Researcher: The target is uroporphyrin-III C-methyltransferase: MIYIKRIYDKYTPEEGFRVLVERLWPRGISKEKAHIDLWMKDIAPSTELRKWFNHEDEKWEEFVKRYTIELSGNEEIGKLKELVKEHTKVTFVYSARNVEHNSAVALKNIVESIDSHIS

The starting binder is a nanobody: QLQLVESGGGLVQAGGSLRLSCTASGSIPPNGWFRQGPGKEREFVAYIGSVDGKTYYADSVKGRFTISRDNAKNTLYLQMNSLKSEDTAVYYCAAFDVSRGNLILVWGKGTRVTVSS

Predicted structure:
């Protein structure tokens, strides 16, 4: 089961295995207070993609498409999928203020998506 | 119902060239190419953005392959130059479709490319 939580919200033990999916460590929180089990910085969107998106909601669909393309060549995606299989609960931890359109939401959608074949 | 049909595959000598085409039967334009070599997982090859036309390539094909699109014909192309034996694969055209509010990656049946040494 994959959950999503902002790093600045109060930690609870029910979150299971907590994976930080940001390229840079979030400002203003120590590693001791963050309760992060694994920092997977190389799973995050490229710096170029993040800057292009710039939290603009109208770009969300194209952001998800481009992030999916980046992940299809990303060596860390296999490791992440194994973590999700190994743990009953995995929480993707993010820092962005937009709770609906952030990279953790996109990553969860991509990992949970079933590839389909048309025609 | 979206259908993606790839064509242009075949047997070619190393160092040669091929051009793949992909035609979509629906309104959703194809955007990408993937490939699956013998005994390998399907891997990304190339993508062209719907809005800005920006192109992206796997490192293994940069400088040798070029993705392009003809919007009037709803056709996606992959120009493959300087082909190597490791480019031998079934090549899949891909599009993003929406299912229950989620973007999903969908592909055609593929076209086989064999590069002989």
């Amino acid at each position: 089961m994959i959950y999503i939580k902002r790093i600045y919200d109060k930690y609870t033990p029910e979150e299971g295995f907590r994976v930080l999916v940001e390229r840079l460590w979030p400002r203003g929180i120590s590693k001791e207070k963050a309760h992060i089990d694994l920092w997977m910085k190389d799973i995050a969107p490229s710096t170029e993609l993040r800057k292009w998106f710039n939290h603009e909601d109208e770009k969300w669909e194209e952001f998800v498409k481009r992030y999916t393309i980046e992940l299809s060549g990303n060596e860390e995606i296999g490791k992440l999928k194994e973590l999700v299989k190994e743990h009953t609960k995995v929480t993707f931890v993010y820092s962005a203020r937009n709770v609906e359109h952030n990279s953790a939401v996109a990553l969860k959608n991509i990992v949970e998506s079933i590839d389909s074949h048309i025609s | 119902q979206l259908q993606l049909v790839e064509s242009g595959g075949g047997l070619v000598q190393a160092g040669g060239s091929l051009r793949l085409s992909c035609t979509a039967s629906g309104s959703i334009p194809p955007n990408g190419w993937f490939r699956q070599g013998p005994g390998k997982e399907r891997e990304f090859v190339a993508y062209i953005g719907s809005v800005d036309g920006k192109t992206y390539y796997a490192d293994s094909v940069k400088g040798r392959f070029t993705i392009s699109r003809d919007n009037a014909k709803n056709t996606l192309y992959l120009q493959m130059n300087s082909l190597k034996s490791e480019d031998t694969a079934v090549y899949y055209c891909a599009a993003f479709d929406v299912s229950r509010g989620n973007l999903i990656l969908v592909w055609g049946k593929g076209t086989r490319v064999t590069v002989s040494s």

How does it sit on the target?

Modeller: Structures and binding effects alike are computed here, not measured. Numbering runs sequentially along each chain, without an antibody scheme.

The nanobody lies mainly against a target helix. Binder F34, F44 and Y47 gather around target I69, while binder F96 and L103 cover the stretch from target E61 to I69. Binder Y47 also hydrogen-bonds to target E62, and binder D52 and Y56 hold target R66. Further out, binder N102 meets target N109, and binder Q3, L4 and V106 reach the target's C-terminal end.

Researcher: What does Y47L/D52F/Y56H do? It replaces the binder residues bonded to target E62 and R66.

Modeller: It is predicted to weaken binding greatly, and the variant cannot be placed reliably. Losing both tyrosine hydrogen bonds and the salt bridge is a plausible cause, though the mutations' effects cannot be separated.

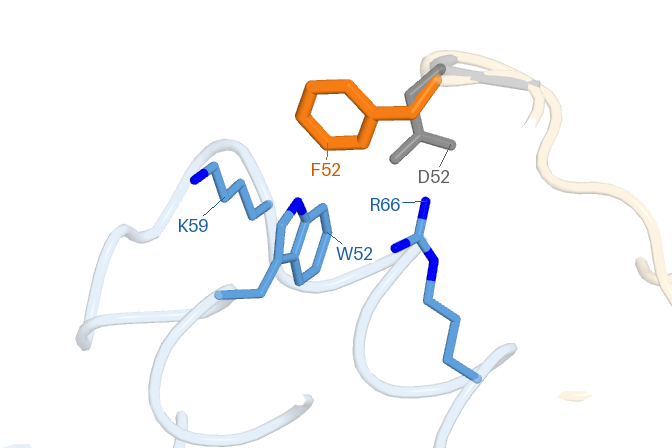
Binder D52F overlaid on the starting pose near target W52, K59 and R66, with the old side chain gray, the new one orange and target residues blue. Here and below, any dashes link polar atoms that lie close in one sampled model; the discussion ignores those that don't recur across predictions.

Researcher: And D52S alone? The aspartate forms a salt bridge with target R66 but sits near the like charge of target E62.

Modeller: Predicted binding diminishes sharply, with no dependable pose. Serine removes both attraction and repulsion, so the attraction appears to matter more.

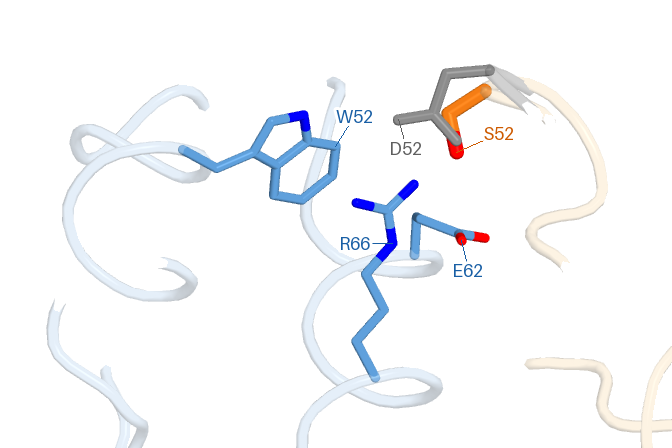
D52S overlaid on the starting pose near target W52, E62 and R66.

Researcher: F96Q changes the ring lying against target K65, T68 and I69.

Modeller: That is predicted to weaken binding severely, leaving the placement uncertain. A polar amide probably covers the nonpolar parts of those side chains poorly.

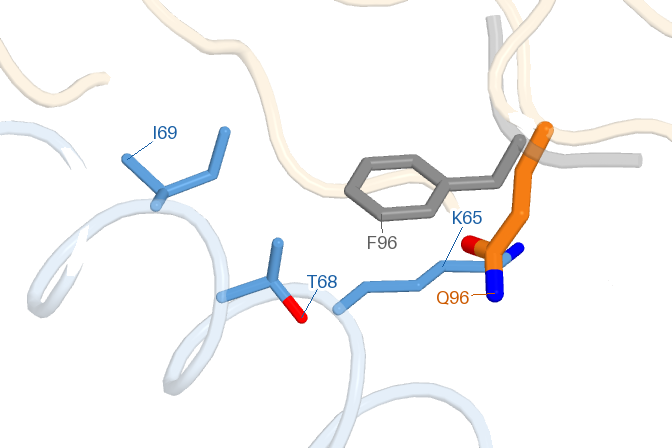
F96Q overlaid on the starting pose near target K65, T68 and I69.

Researcher: What about G49S/F96L/L103F? Besides that ring, it changes a glycine grazing target E62 and R66, and a leucine against target E61, V64 and K65.

Modeller: The combination is predicted to diminish binding. Its contacts are uncertain, but both hydrophobic replacements change shape, so nonpolar character alone may be insufficient.

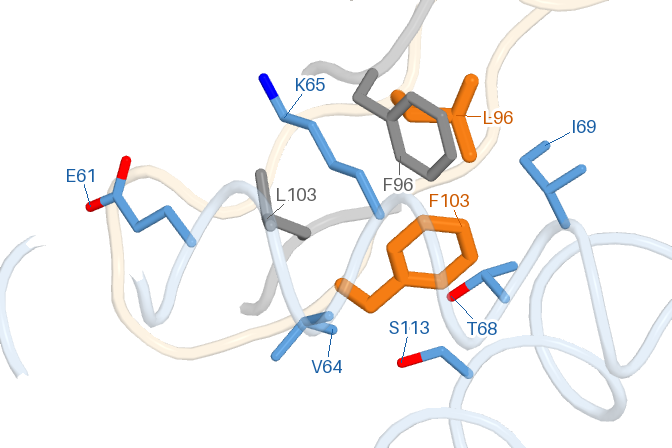
L103F and F96L with target E61, V64, K65, T68 and I69.

Researcher: In Y47F/S50R/L103Q, that leucine goes, along with the hydroxyl bonded to target E62 and a serine skimming target E62 and K65.

Modeller: Binding is predicted to weaken considerably, and no clear pose emerges. The missing hydroxyl, reduced hydrophobic cover or an arginine near target K65 could each contribute.

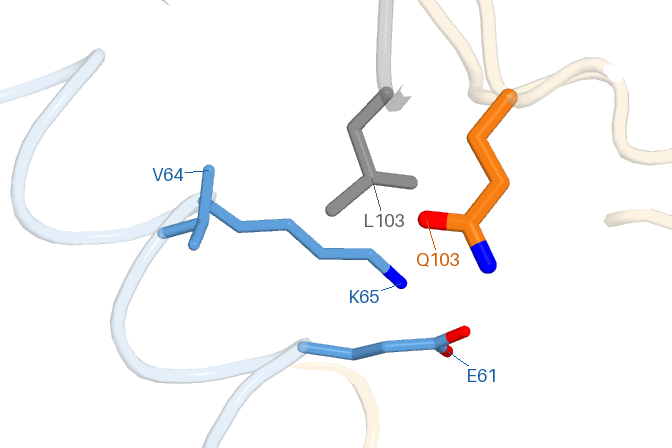
L103Q overlaid on the starting pose near target E61, V64 and K65.

Researcher: How does F96H fare, at the position covering target K65, T68 and I69?

Modeller: It is predicted to diminish binding, though less than glutamine. The pose is unreliable, but a flat ring may preserve some of phenylalanine's packing.

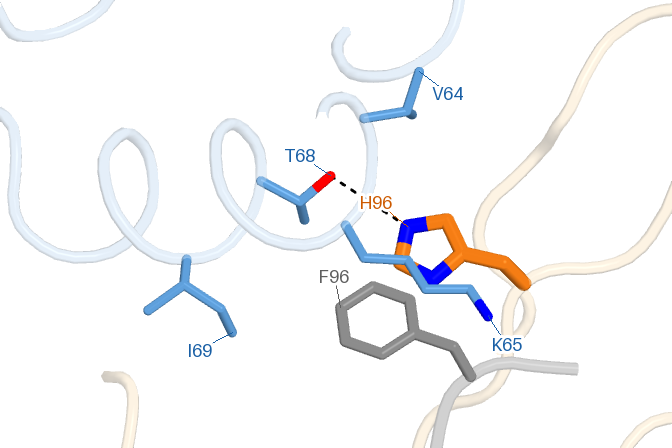
F96H with target V64, K65, T68 and I69.

Researcher: D52Y puts an aromatic residue in place of target R66's salt-bridge partner.

Modeller: Predicted binding weakens steeply, without a settled pose. Rings can stack against arginine, but here tyrosine, like serine, seems unable to replace the negative charge.

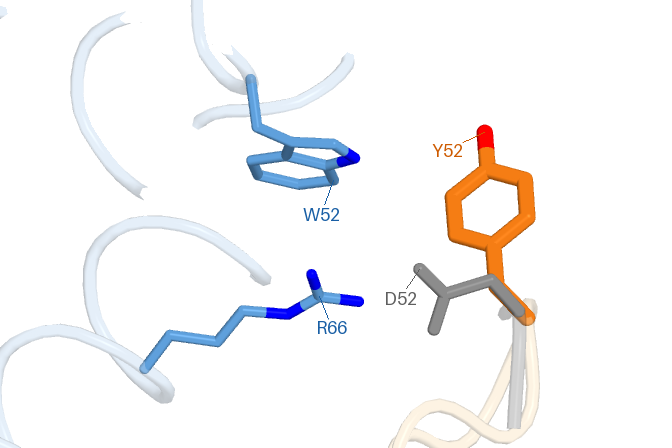
D52Y overlaid on the starting pose near target W52 and R66.

Researcher: And D52W/F96Q/I104Q? It alters that salt bridge, the ring on the helix, and an isoleucine brushing target I114 and S116.

Modeller: This is predicted to diminish binding greatly, and the new contacts are unresolved. F96Q causes a large loss alone, so little can be inferred about I104Q.

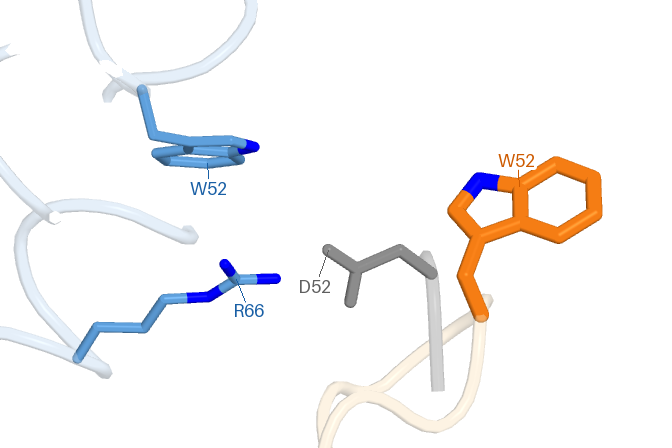
D52W overlaid on the starting pose near target W52 and R66.

Researcher: S50R/F96H/L105V changes the same ring and two light contacts, the serine's with target E62 and K65 and the leucine's with target D115 and S116.

Modeller: Binding is predicted to weaken sharply, with no trustworthy placement. The loss exceeds that of F96H alone, suggesting an added cost from S50R, L105V or both.

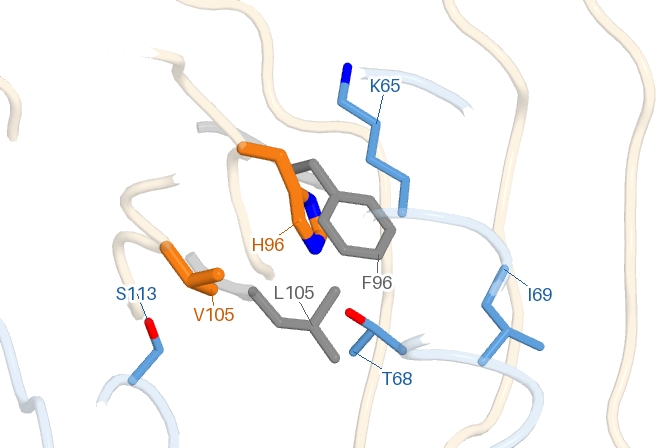
F96H and L105V with target K65, T68, I69 and S113.

Researcher: What happens with F96T, again over target K65, T68 and I69?

Modeller: Predicted binding diminishes heavily. The pose is undetermined, but threonine is probably too short and polar to cover that patch.

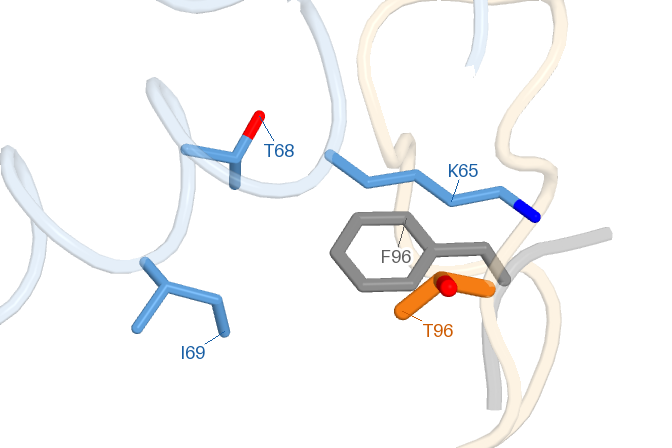
F96T overlaid on the starting pose near target K65, T68 and I69.

Researcher: G49W/S50N/F96D replaces that ring and both small residues at the edge of target E62.

Modeller: It is predicted to weaken binding. The loss is milder than with F96T, despite putting a charge on the patch, and there are no reliable contacts to explain why.

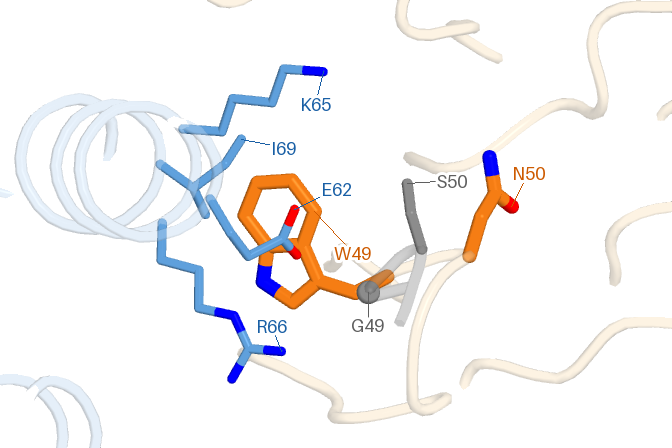
G49W and S50N with target E62, K65, R66 and I69.

Researcher: How about L103K/L105Q/V106T? Binder L103 lies on target E61, V64 and K65, L105 grazes target D115 and S116, and V106 rests against target S116 and I118.

Modeller: Together they are predicted to diminish binding severely. The placement is unclear, but making three hydrophobic residues polar plausibly costs packing.

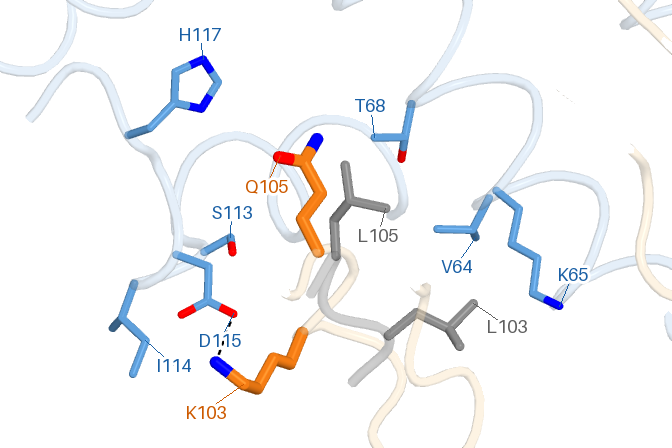
L103K and L105Q with target V64, K65, T68, I114 and D115.

Researcher: And G49S/K54V/N102R? The glycine lightly contacts target E62 and R66, the lysine skims target R66, and the asparagine sits against target N109.

Modeller: This variant is predicted to boost binding and replaces the start as the incumbent. Binder S49 hydrogen-bonds to target E62, while V54 and R102 only brush target R66 and N109, respectively. Binder V98 now covers target E61, V64 and K65, as binder L103 leaves target E61 and K65. The new bond, the repacking or removing a positive charge near target R66 could each help, but none is isolated.

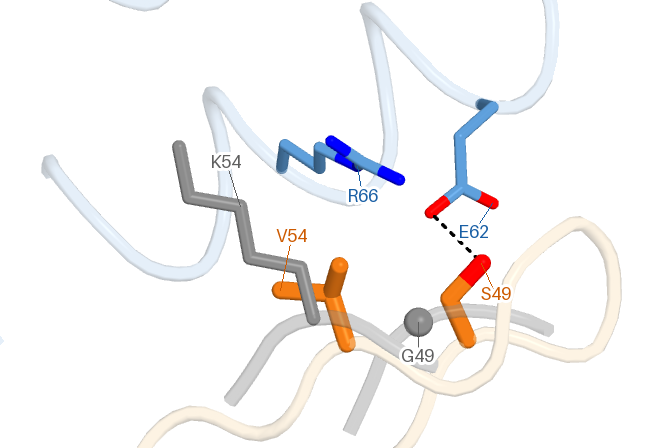
G49S and K54V with target E62 and R66.

Researcher: On that incumbent, what does L105I do? The leucine now grazes target I114 and H117.

Modeller: It is predicted to strengthen binding and is carried forward. The isoleucine lightly contacts target T68, S113 and D115. Binder F96 loses its packing against target I69, and binder G101 its backbone hydrogen bond to target N109. These contacts do not explain the gain, though a beta-branched residue might favor a better loop shape.

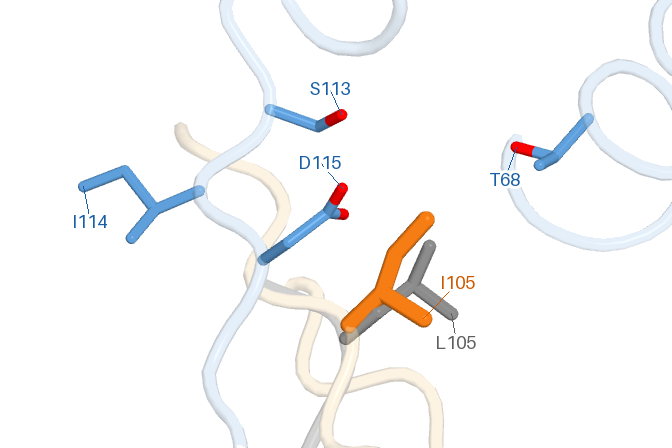
L105I with target T68, S113, I114 and D115.

Researcher: S49T adds a methyl to the serine bonded to target E62.

Modeller: Predicted binding diminishes against the incumbent. Threonine rests on target E62 without the hydrogen bond, and binder D52 loses its salt bridge to target R66. The methyl probably disturbs this closely fitted polar cluster.

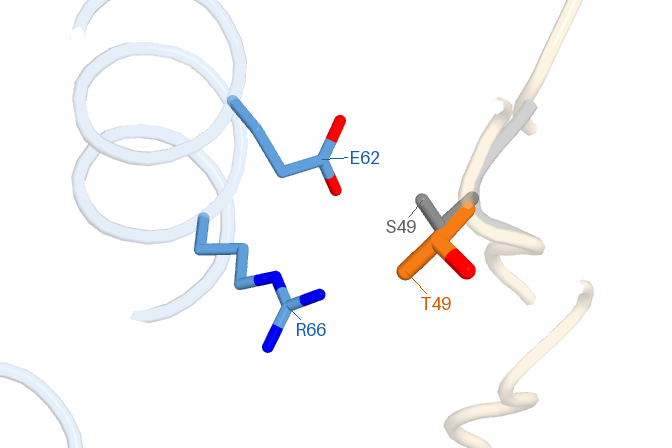
S49T with target E62 and R66.

Researcher: What of F96Y/I104T/I105L? The ring covers target K65 and T68, binder I104 brushes target I114, and binder I105 skims target T68, S113 and D115.

Modeller: It is predicted to weaken binding greatly. Binder Y96 lies against target K65 and I69, T104 has no stable partner, and L105 grazes target H117. Binder G101 regains its bond, but binder L103 loses its packing against target N109, I110 and S113. That loss may matter, as may reversing L105I, so tyrosine cannot be singled out.

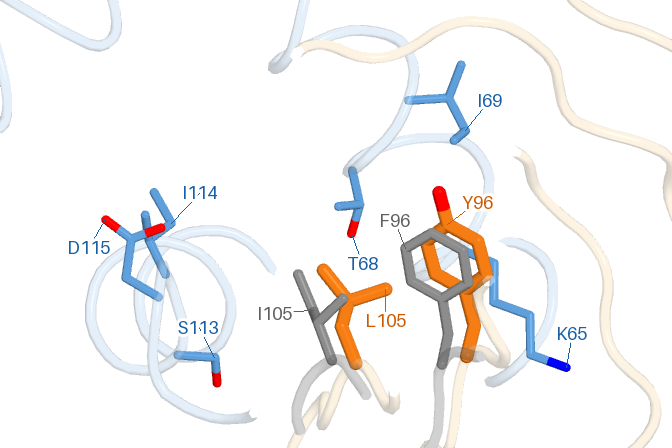
F96Y and I105L with target K65, T68, I69, S113, I114 and D115.

Researcher: In V98K/R102S/V106R, binder V98 starts on target E61, V64 and K65, R102 brushes target N109 and I114, and V106 has no persistent contact.

Modeller: Binding is predicted to diminish sharply. Binder K98 forms a salt bridge with target E61, S102 grazes target N109, and R106 finds no steady partner. Binder L103 shifts from target N109, I110 and S113 to E61 and V64. The new ion pair apparently cannot compensate for the disrupted hydrophobic packing.

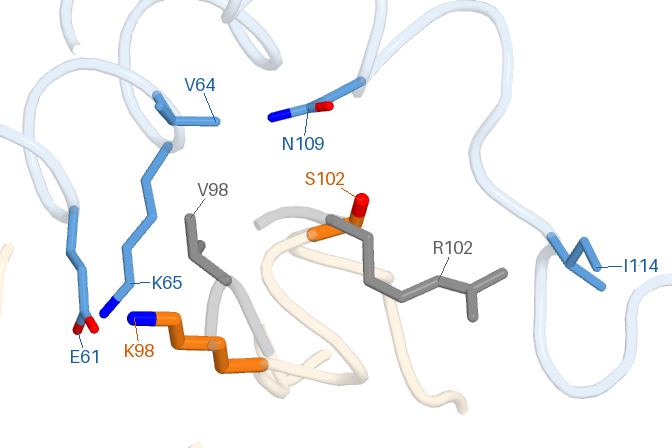
V98K and R102S with target E61, V64, K65, N109 and I114.

Researcher: G101N adds a side chain where glycine only just reaches target N109.

Modeller: Predicted binding is essentially unchanged, so the incumbent stays. Asparagine makes the same glancing contact, suggesting its amide adds little.

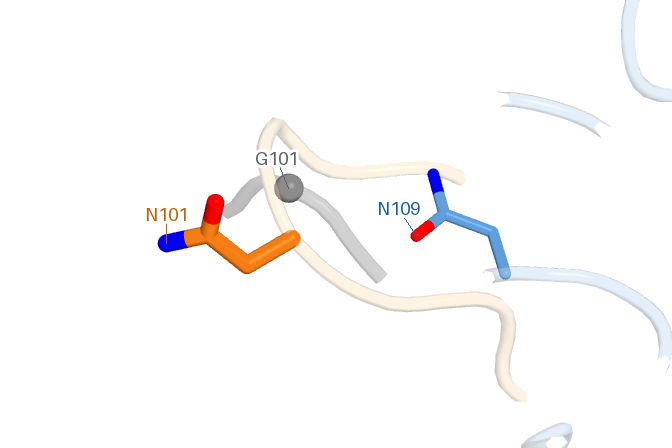
G101N with target N109.

Researcher: And I104W, where isoleucine lightly contacts target I114?

Modeller: Binding is predicted to stay about level, and the mutation is not kept. Tryptophan lies more fully against target I114, but extra contact at this edge seems to count for little.

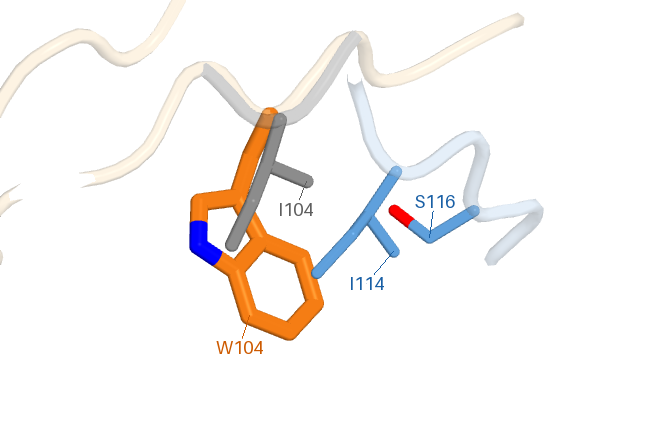
I104W with target I114 and S116.

Researcher: Which design ranks best overall?

Modeller: The incumbent, carrying G49S/K54V/N102R/L105I: QLQLVESGGGLVQAGGSLRLSCTASGSIPPNGWFRQGPGKEREFVAYISSVDGVTYYADSVKGRFTISRDNAKNTLYLQMNSLKSEDTAVYYCAAFDVSRGRLIIVWGKGTRVTVSS

Together these mutations are predicted to strengthen binding greatly over the start, with moderate confidence in the modelled interface.

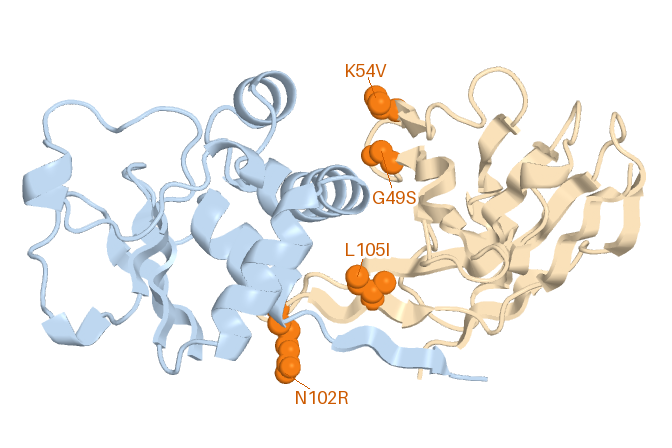
The whole final complex, with the target pale blue, the binder pale orange and side chains that differ from the start as orange spheres.

Researcher: What does this target want from a binder?

Modeller: The predictions favor a polar cluster beside a hydrophobic strip. In the cluster, binder Y47 and S49 offer hydroxyls to target E62, while binder D52 and Y56 hold target R66. Single mutations support a negative charge at 52 and serine over threonine at 49.

Along the strip, binder F44 and Y47 cover target I69, F96 covers target K65 and T68, and V98 covers target E61, V64 and K65. Binder L103 bridges target T68 and the region around N109, and binder W107 rests on target D115. Phenylalanine at 96 and isoleucine over leucine at 105 have direct support, whereas the case for nonpolar residues at 98 and 103 rests on combined mutations.

The predictions argue against neutralizing binder D52, crowding S49, or making the strip's side chains smaller or more polar. The larger residues tried at binder positions 101 and 104 are tolerated but bring no predicted gain.